Target, the death on curing protein from Rhizobiaceae (possibly a single domain of it): MPAEAIIKFNRQQVALTEENYALLFPEKLDGAIMRPQNSFYYDGNSDVVSLSVNLMLSVASAHAFEQGNKRTGFVSGYAFLLSNGYDIRADLLDSAYLGQAFTDLIKRVRTASEFEAILKANVFAV

Starting binder, a nanobody (VHH): QLQLVESGGGLVQAGGSLRLSCTASGSSFFMGWFRQGPGKEREFVAVINTDGGSTYYVDSVKGRFTISRDNAKNTLYLQMNSLKSEDTAVYYCAAIVVLDFRAIKYWGKGTRVTVSS

A model of the two together, with the target as the first chain:
């Protein structure tokens, strides 16, 4: 996932809420992108859902942007799934459940494995 | 509610080209093309973000299809070159709006593409 795509996702998300756009720490964004890439290339992780969750967490937790870090992380992971030929069931996407589960993950109330399980049960090849 | 209207479908000979258009009633986070062939499930074709900067294509159309958009007209395009009989399908324009950690999809009614041998 290119940094430019993630930056554009943040710009779009903060525009929807009339928040300022600022990329405060470009190096933290670069680091966040590297984590799922390293998992794929060096750890042999080819699980698209696991890589998507890794990307969501890395971007949401990096705090590279002034605003919208969690939303940007979520969108980036969803875009990653779509770009790899997978989608999430519409009833899950159009509900508060997935967003709450992701928020719980960020707050460390829910593990990455638990969040991955939710996605794996609801992801399908397009 | 976001409304999508496709156009440009038709009958074309194998090896030929066709350009699909989709006009949206408002802006969206992603726009893309999906298709459903006879007796098959709907499949992803291509996606572009709202500013036209990032694109992705399913492997079977890479190098033959080009997705683009005109943000001033809220119009999405799919240029289809080197068409094959397996490209025969109803092509659906889709728009995805992501808000509050939800992704809502809007679909057009589809436009039929038939590739004859």
């Amino acid at each position: 996932m290119p940094a430019e795509a993630i930056i554009k996702f943040n710009r779009q998300q903060v525009a929807l809420t009339e928040e300022n756009y600022a990329l405060l720490f470009p190096e933290k964004l670069d680091g966040a992108i590297m984590r799922p890439q390293n998992s794929f290339y060096y750890d042999g992780n080819s699980d698209v859902v696991s890589l998507s969750v890794n990307l969501m967490l890395s971007v949401a937790s990096a705090h590279a942007f002034e605003q919208g870090n969690k939303r940007t992380g979520f969108v980036s992971g969803y875009a990653f799934l779509l770009s790899n030929g997978y989608d999430i069931r519409a009833d899950l996407l159009d509900s508060a459940y997935l967003g709450q589960a992701f928020t719980d993950l960020i707050k460390r109330v829910r593990t990455a494995s638990e969040f991955e399980a939710i996605l794996k049960a609801n992801v399908f090849a397009v | 509610q976001l409304q999508l209207v496709e156009s440009g479908g038709g009958l074309v000979q194998a090896g030929g080209s066709l350009r699909l258009s989709c006009t949206a009633s408002g802006s969206s986070f992603f726009m893309g093309w999906f298709r459903q062939g006879p007796g098959k499930e709907r499949e992803f074709v291509a996606v572009i973000n709202t500013d036209g900067g990032s694109t992705y294509y399913v492997d079977s159309v890479k190098g033959r299809f080009t997705i683009s958009r005109d943000n001033a007209k809220n119009t999405l395009y799919l240029q289809m070159n080197s068409l094959k009989s397996e490209d025969t399908a109803v092509y659906y324009c889709a728009a995805i709006v992501v808000l509050d950690f939800r992704a809502i999809k809007y679909w057009g009614k589809g436009t039929r593409v038939t590739v004859s041998s």

The site is mainly helical. On the target, Phe9, Phe74, Val75, Tyr78 and Ala79 form a largely nonpolar surface, accompanied by polar Gln12 and Gln13, Asp87 on a strand and Asp94 in a loop. Residues are numbered sequentially along each chain, without an antibody numbering scheme.

All structures and effects described here come from computation, not experiment. Each mutant is compared with the parent, the best design up to that point.

## Mutant 1: I104T

With I104T, the binder is predicted to bind the target more tightly. Binder Ile104 rests against Asp94 in the target loop, whereas threonine forms a hydrogen bond to it. A hydroxyl probably suits this acidic neighbour better than a hydrocarbon does. The mutation is carried forward.

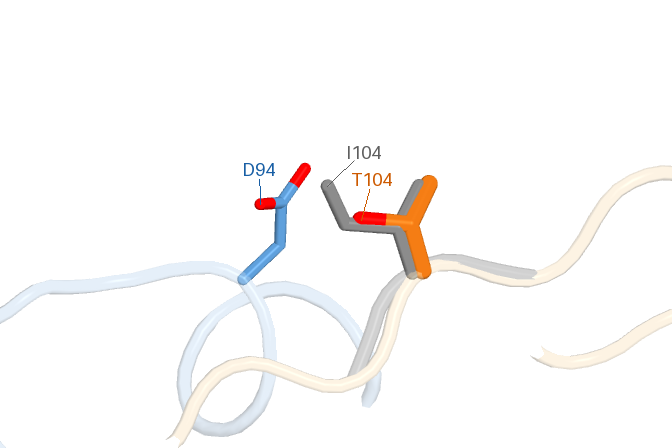
I104T beside target Asp94, with the old side chain in gray, the new one in orange and target residues in blue. The close-ups each come from a single predicted structure, whose polar contacts are dashed; the text follows the consensus of the predictions, so the two can differ.

## Mutant 2: V98Y

For V98Y, the prediction is much weaker binding. Binder Val98 lies against target Phe74 and Val75, and its backbone hydrogen-bonds to target Gln13. The tyrosine mutant cannot be placed reliably on the target, perhaps because the ring is too large for this space. Val98 stays.

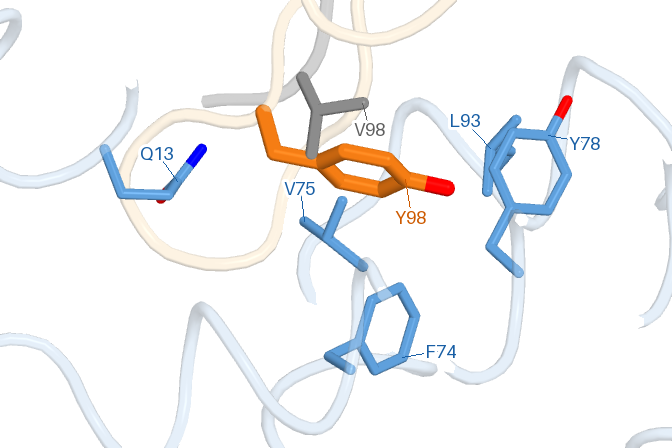
V98Y with target Gln13, Phe74, Val75, Tyr78 and Leu93.

## Mutant 3: F29Q

In the modelled complex, F29Q is an affinity-enhancing change. Binder Phe29 packs against target Phe9, Gln12 and Val75, while glutamine only grazes these residues and Gln13. However, neighbouring binder Phe30 gains contact with target Tyr78, suggesting that removing one ring lets the other settle. F29Q joins the parent.

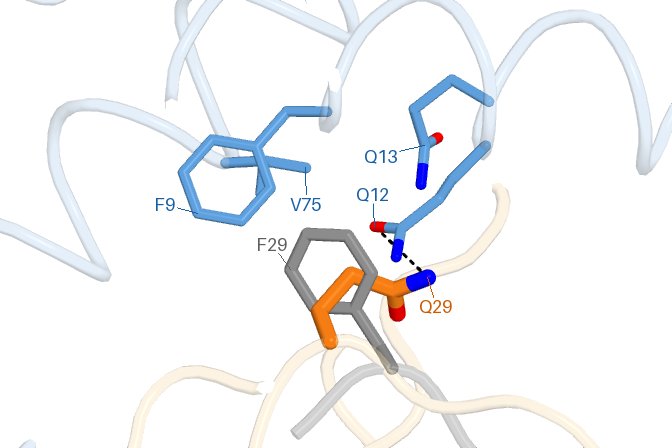
F29Q among target Phe9, Gln12, Gln13 and Val75.

## Mutant 4: F101H

With F101H, the binder is expected to bind less tightly. Binder Phe101 contacts target Lys70, Arg71, Phe74, Gly99 and Phe102, and histidine keeps all but Gly99. Binder Leu99 also loses target Leu16, although binder Ala103 gains a backbone hydrogen bond with target Asp94. The smaller, more polar ring probably matches this partly aromatic patch less well, and Phe101 is retained.

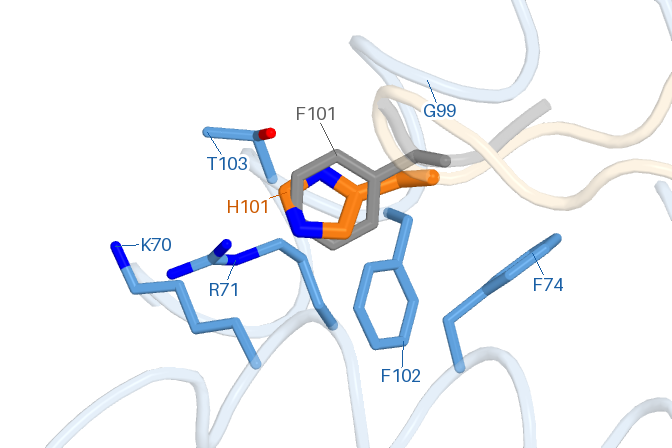
F101H with target Lys70, Arg71, Phe74, Gly99 and Phe102.

## Mutant 5: V98Y

When V98Y is made in the parent carrying Gln29, predicted binding is again far worse. No dependable arrangement emerges to replace the contacts of binder Val98 with target Gln13, Phe74 and Val75. Removing the ring at binder position 29 thus does not rescue tyrosine, and the parent is unchanged.

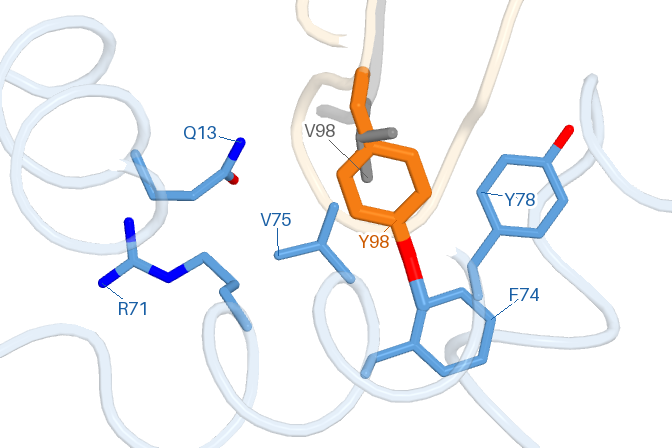
V98Y with target Gln13, Arg71, Phe74, Val75 and Tyr78.

## Mutant 6: N49A

N49A is computed to enhance affinity. Binder Asn49 only brushes target Ala79, and alanine makes similarly faint contact with target Phe9, so the contacts explain little. One possibility is that a methyl group is easier to bury than an amide beside these nonpolar residues. The mutation is kept.

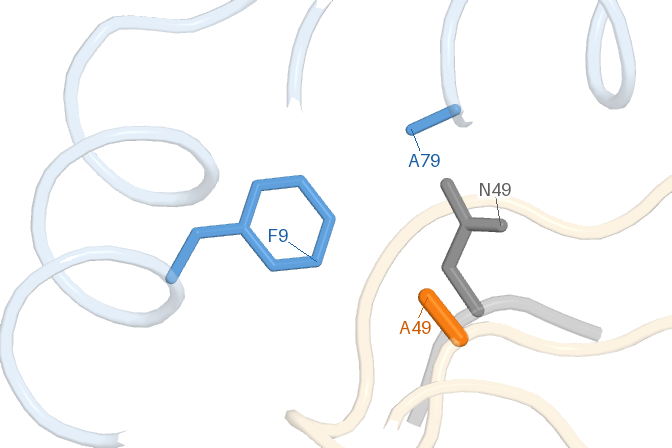
N49A near target Phe9 and Ala79.

## Mutant 7: K105R

With K105R, the binder is predicted to bind much as before. Arginine preserves the salt bridge from binder Lys105 to target Asp87 and adds hydrogen bonds to target Tyr78 and the backbone of Ile88. These bring no clear benefit, possibly because they merely replace bonds to water. The parent keeps Lys105.

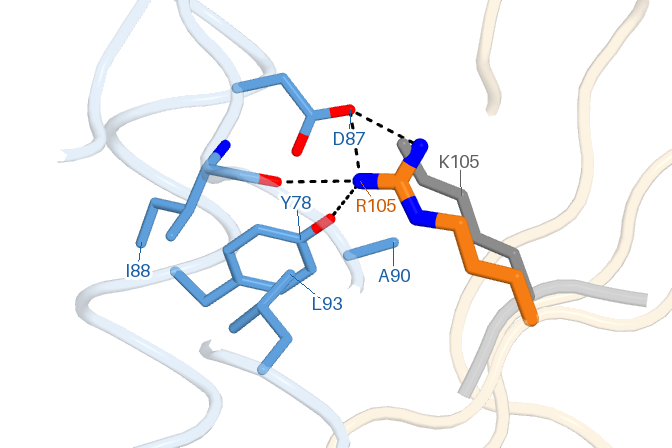
K105R with target Tyr78, Asp87 and Ile88.

## Mutant 8: V47W

For V47W, the modelled result is about the same binding. Binder Val47 scarcely reaches target Leu82, whereas tryptophan packs against it. There appears to be room for a large side chain but little reward for filling it, and the mutation is not carried forward.

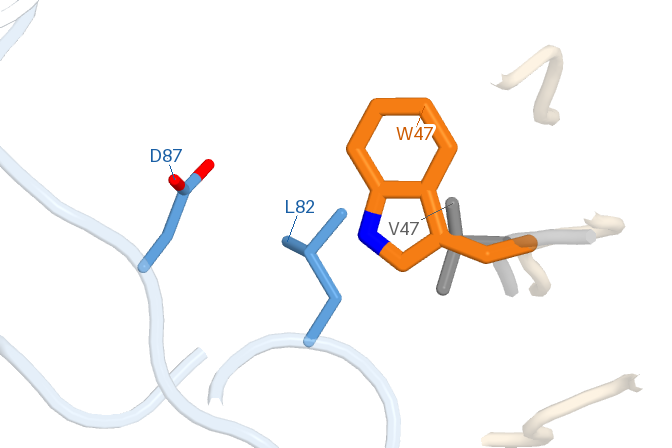
V47W near target Leu82 and Asp87.

## Mutant 9: F30Y

In the predicted complex, F30Y is a strongly affinity-reducing change. Binder Phe30 sits among target Phe9, Val75, Tyr78, Ala79 and Leu82. Tyrosine hydrogen-bonds to the backbone of Ala79 but loses Val75 and Tyr78. Accommodating the hydroxyl probably shifts the ring out of its nonpolar seat. Phe30 stays.

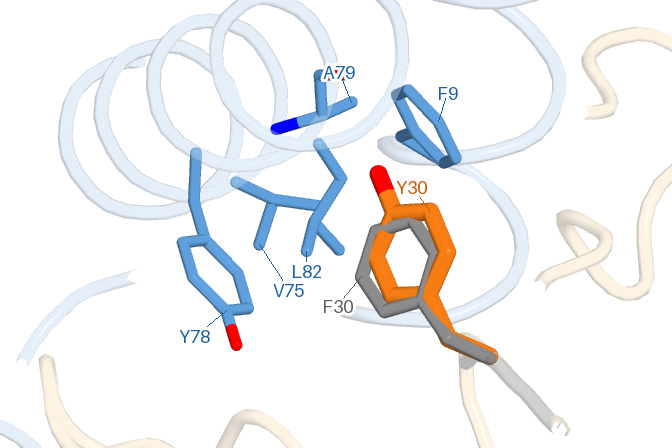
F30Y among target Phe9, Val75, Tyr78, Ala79 and Leu82.

## Mutant 10: V98K

With V98K, the binder is expected to bind far less tightly. As with tyrosine, the model gives no trustworthy placement. Lysine is long and charged, so both results are consistent with target Phe74 and Val75 favoring a compact, nonpolar partner. Binder Val98 is retained.

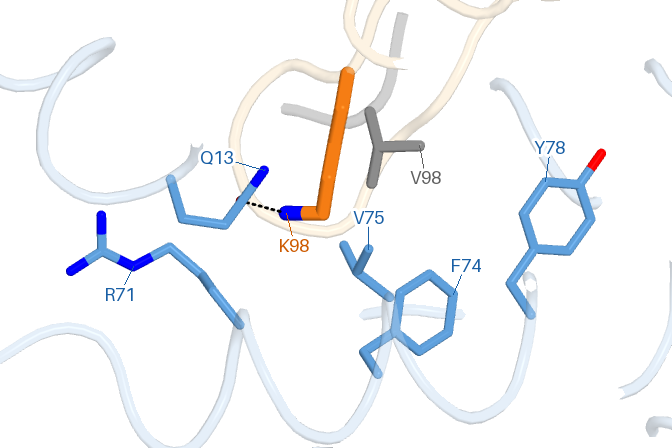
V98K with target Gln13, Arg71, Phe74, Val75 and Tyr78.

## Mutant 11: D51I

For D51I, the prediction is weaker binding. Binder Asp51 lies against target Lys8 and hydrogen-bonds to it through its own backbone. Isoleucine touches target Lys8 and Gln12 but lacks that bond, and losing a negative charge near the lysine may also matter. The parent is unchanged.

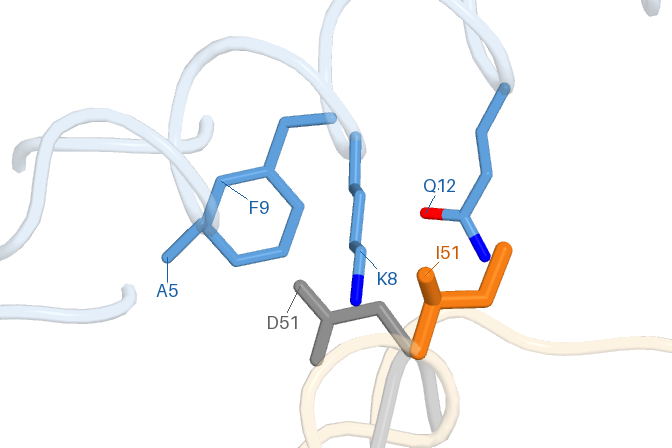
D51I with target Ala5, Lys8, Phe9 and Gln12.

## Mutant 12: A103M

A103M is computed to reduce affinity sharply. Binder Ala103 rests on target Leu93, and their backbones share a hydrogen bond. Methionine keeps both interactions and also reaches target Phe74 and Tyr78, while binder Arg102 trades packing against target Asp94 for a bond to its backbone. These contacts do not explain so large a loss, though crowding is possible. Ala103 stays.

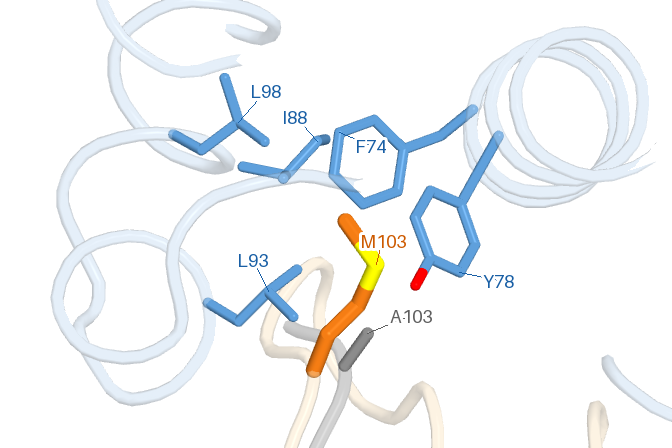
A103M with target Phe74, Tyr78 and Leu93.

## Mutant 13: Q29Y

With Q29Y, the binder is predicted to bind much more weakly. In this parent, binder Gln29 only skims target Gln12, Gln13, Leu16 and Val75. Tyrosine packs against both glutamines and hydrogen-bonds to the side chain and backbone of Gln13, and binder Val98 gains target Tyr78. However, binder Phe30 loses target Val75 and Tyr78, and binder Asp51 loses its bond to target Lys8. As with Phe29, a ring here seems to hinder Phe30. Gln29 is retained.

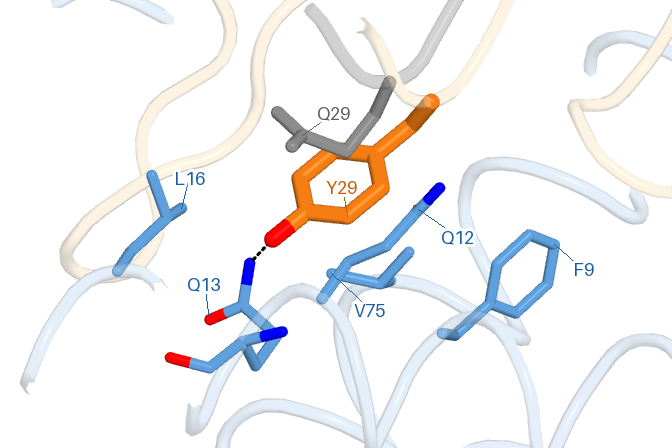
Q29Y among target Phe9, Gln12, Gln13, Leu16 and Val75.

## Mutant 14: T50V

For T50V, the modelled result is stronger binding. Binder Thr50 hardly meets target Gln12, whereas the similarly shaped valine packs against target Lys8, Phe9 and Gln12. Binder Gln29 gains packing with Phe9 and a hydrogen bond to Gln12, and binder Asp51 gains target Glu4 while losing its bond to Lys8. Replacing a hydroxyl with a methyl probably lets this segment lie closer to the helix. T50V joins the parent.

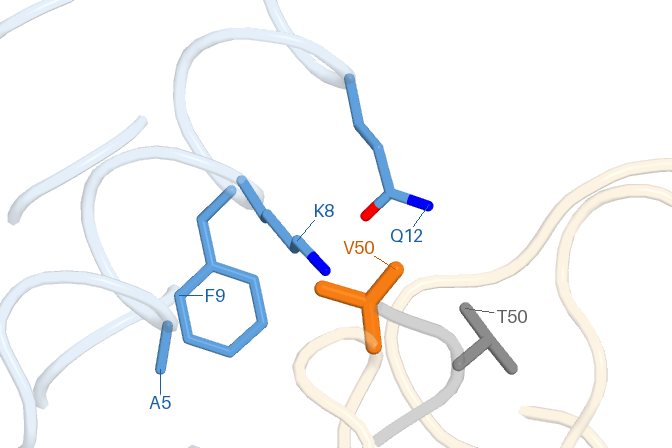
T50V beside target Ala5, Lys8, Phe9 and Gln12.

## Mutant 15: D51W

In the computed complex, D51W is an affinity-reducing change. Binder Asp51 now contacts target Glu4 and Ala5, but tryptophan lies on target Lys8 and Gln12 instead. Binder Val50 loses Lys8, and binder Gln29 loses its packing with target Phe9 and its bond to Gln12. Like isoleucine, tryptophan puts nonpolar bulk beside Gln12, where it may compete with its neighbours. Asp51 stays.

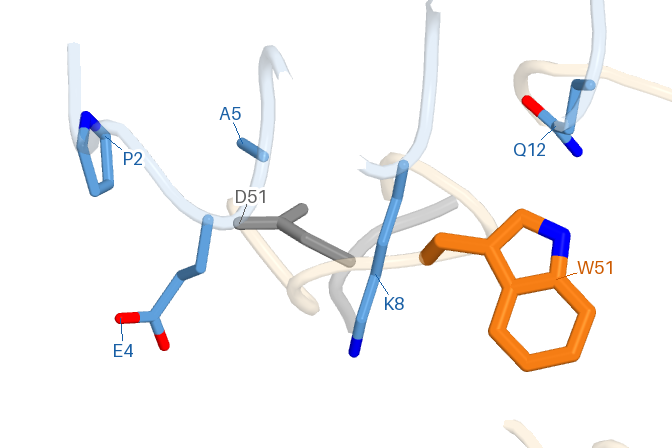
D51W with target Glu4, Ala5, Lys8 and Gln12.

## Mutant 16: A49S

With A49S, the binder is expected to bind less tightly. Binder Ala49 packs against target Phe9 in this parent, while serine makes only glancing contact. Elsewhere, binder Asp51 loses target Glu4, and binder Thr104 loses its bond to target Asp94. Together with the result for asparagine, this suggests that polar groups suit position 49 poorly. Ala49 is retained.

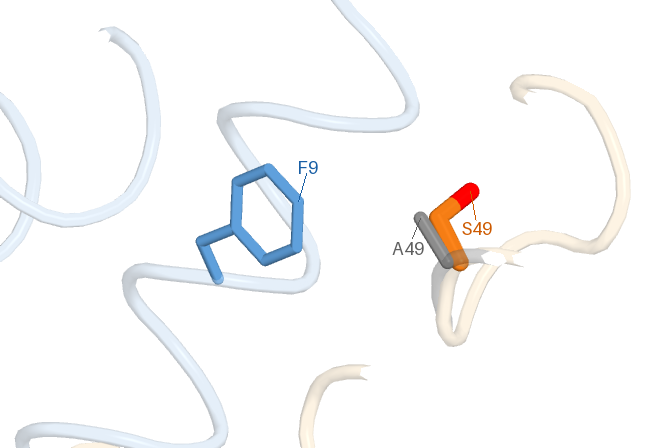
A49S beside target Phe9.

## The resulting design

The best design of the series carries F29Q+N49A+T50V+I104T. Its interface is modelled with confidence, and it is predicted to bind far better than the starting binder.

Its sequence is: QLQLVESGGGLVQAGGSLRLSCTASGSSQFMGWFRQGPGKEREFVAVIAVDGGSTYYVDSVKGRFTISRDNAKNTLYLQMNSLKSEDTAVYYCAAIVVLDFRATKYWGKGTRVTVSS

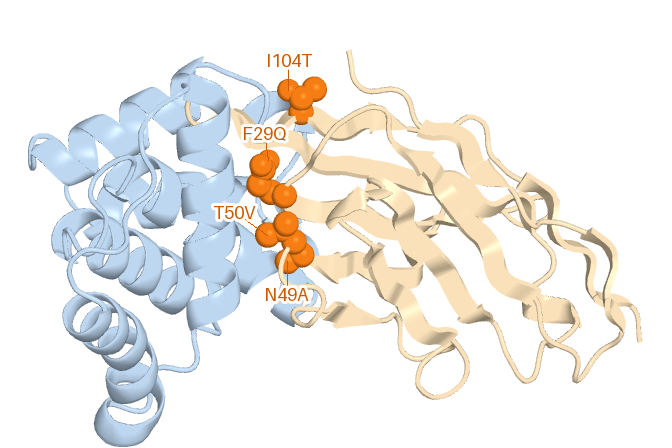
The whole final complex, with the target in pale blue, the binder in pale orange and the side chains that differ from the start as orange spheres.

The predictions favor a closely fitted nonpolar core on the target helices. Binder Phe30 covers target Phe9, Val75, Tyr78, Ala79 and Leu82, compact Val98 meets target Phe74 and Val75, and Phe101 lies against target Phe74 and Phe102. Small Ala103 suits the backbone pairing with target Leu93, and nonpolar Ala49 and Val50 suit the surface around target Phe9.

Around this core, the models favor polar binder residues: Gln29 beside target Gln12, Asp51 near the target's first helix and Thr104 at target Asp94. Either lysine or arginine at binder position 105 supplies the salt bridge to target Asp87, and position 47 accepts valine or tryptophan.

In the binder, the predictions disfavor aromatic rings at position 29, tyrosine or lysine at 98, methionine at 103 and bulky hydrophobic residues at 51, as well as added polarity at 30, 49, 50 or 101. Extra contacts alone are a poor guide on this target, because a side chain can gain them while its neighbours lose theirs.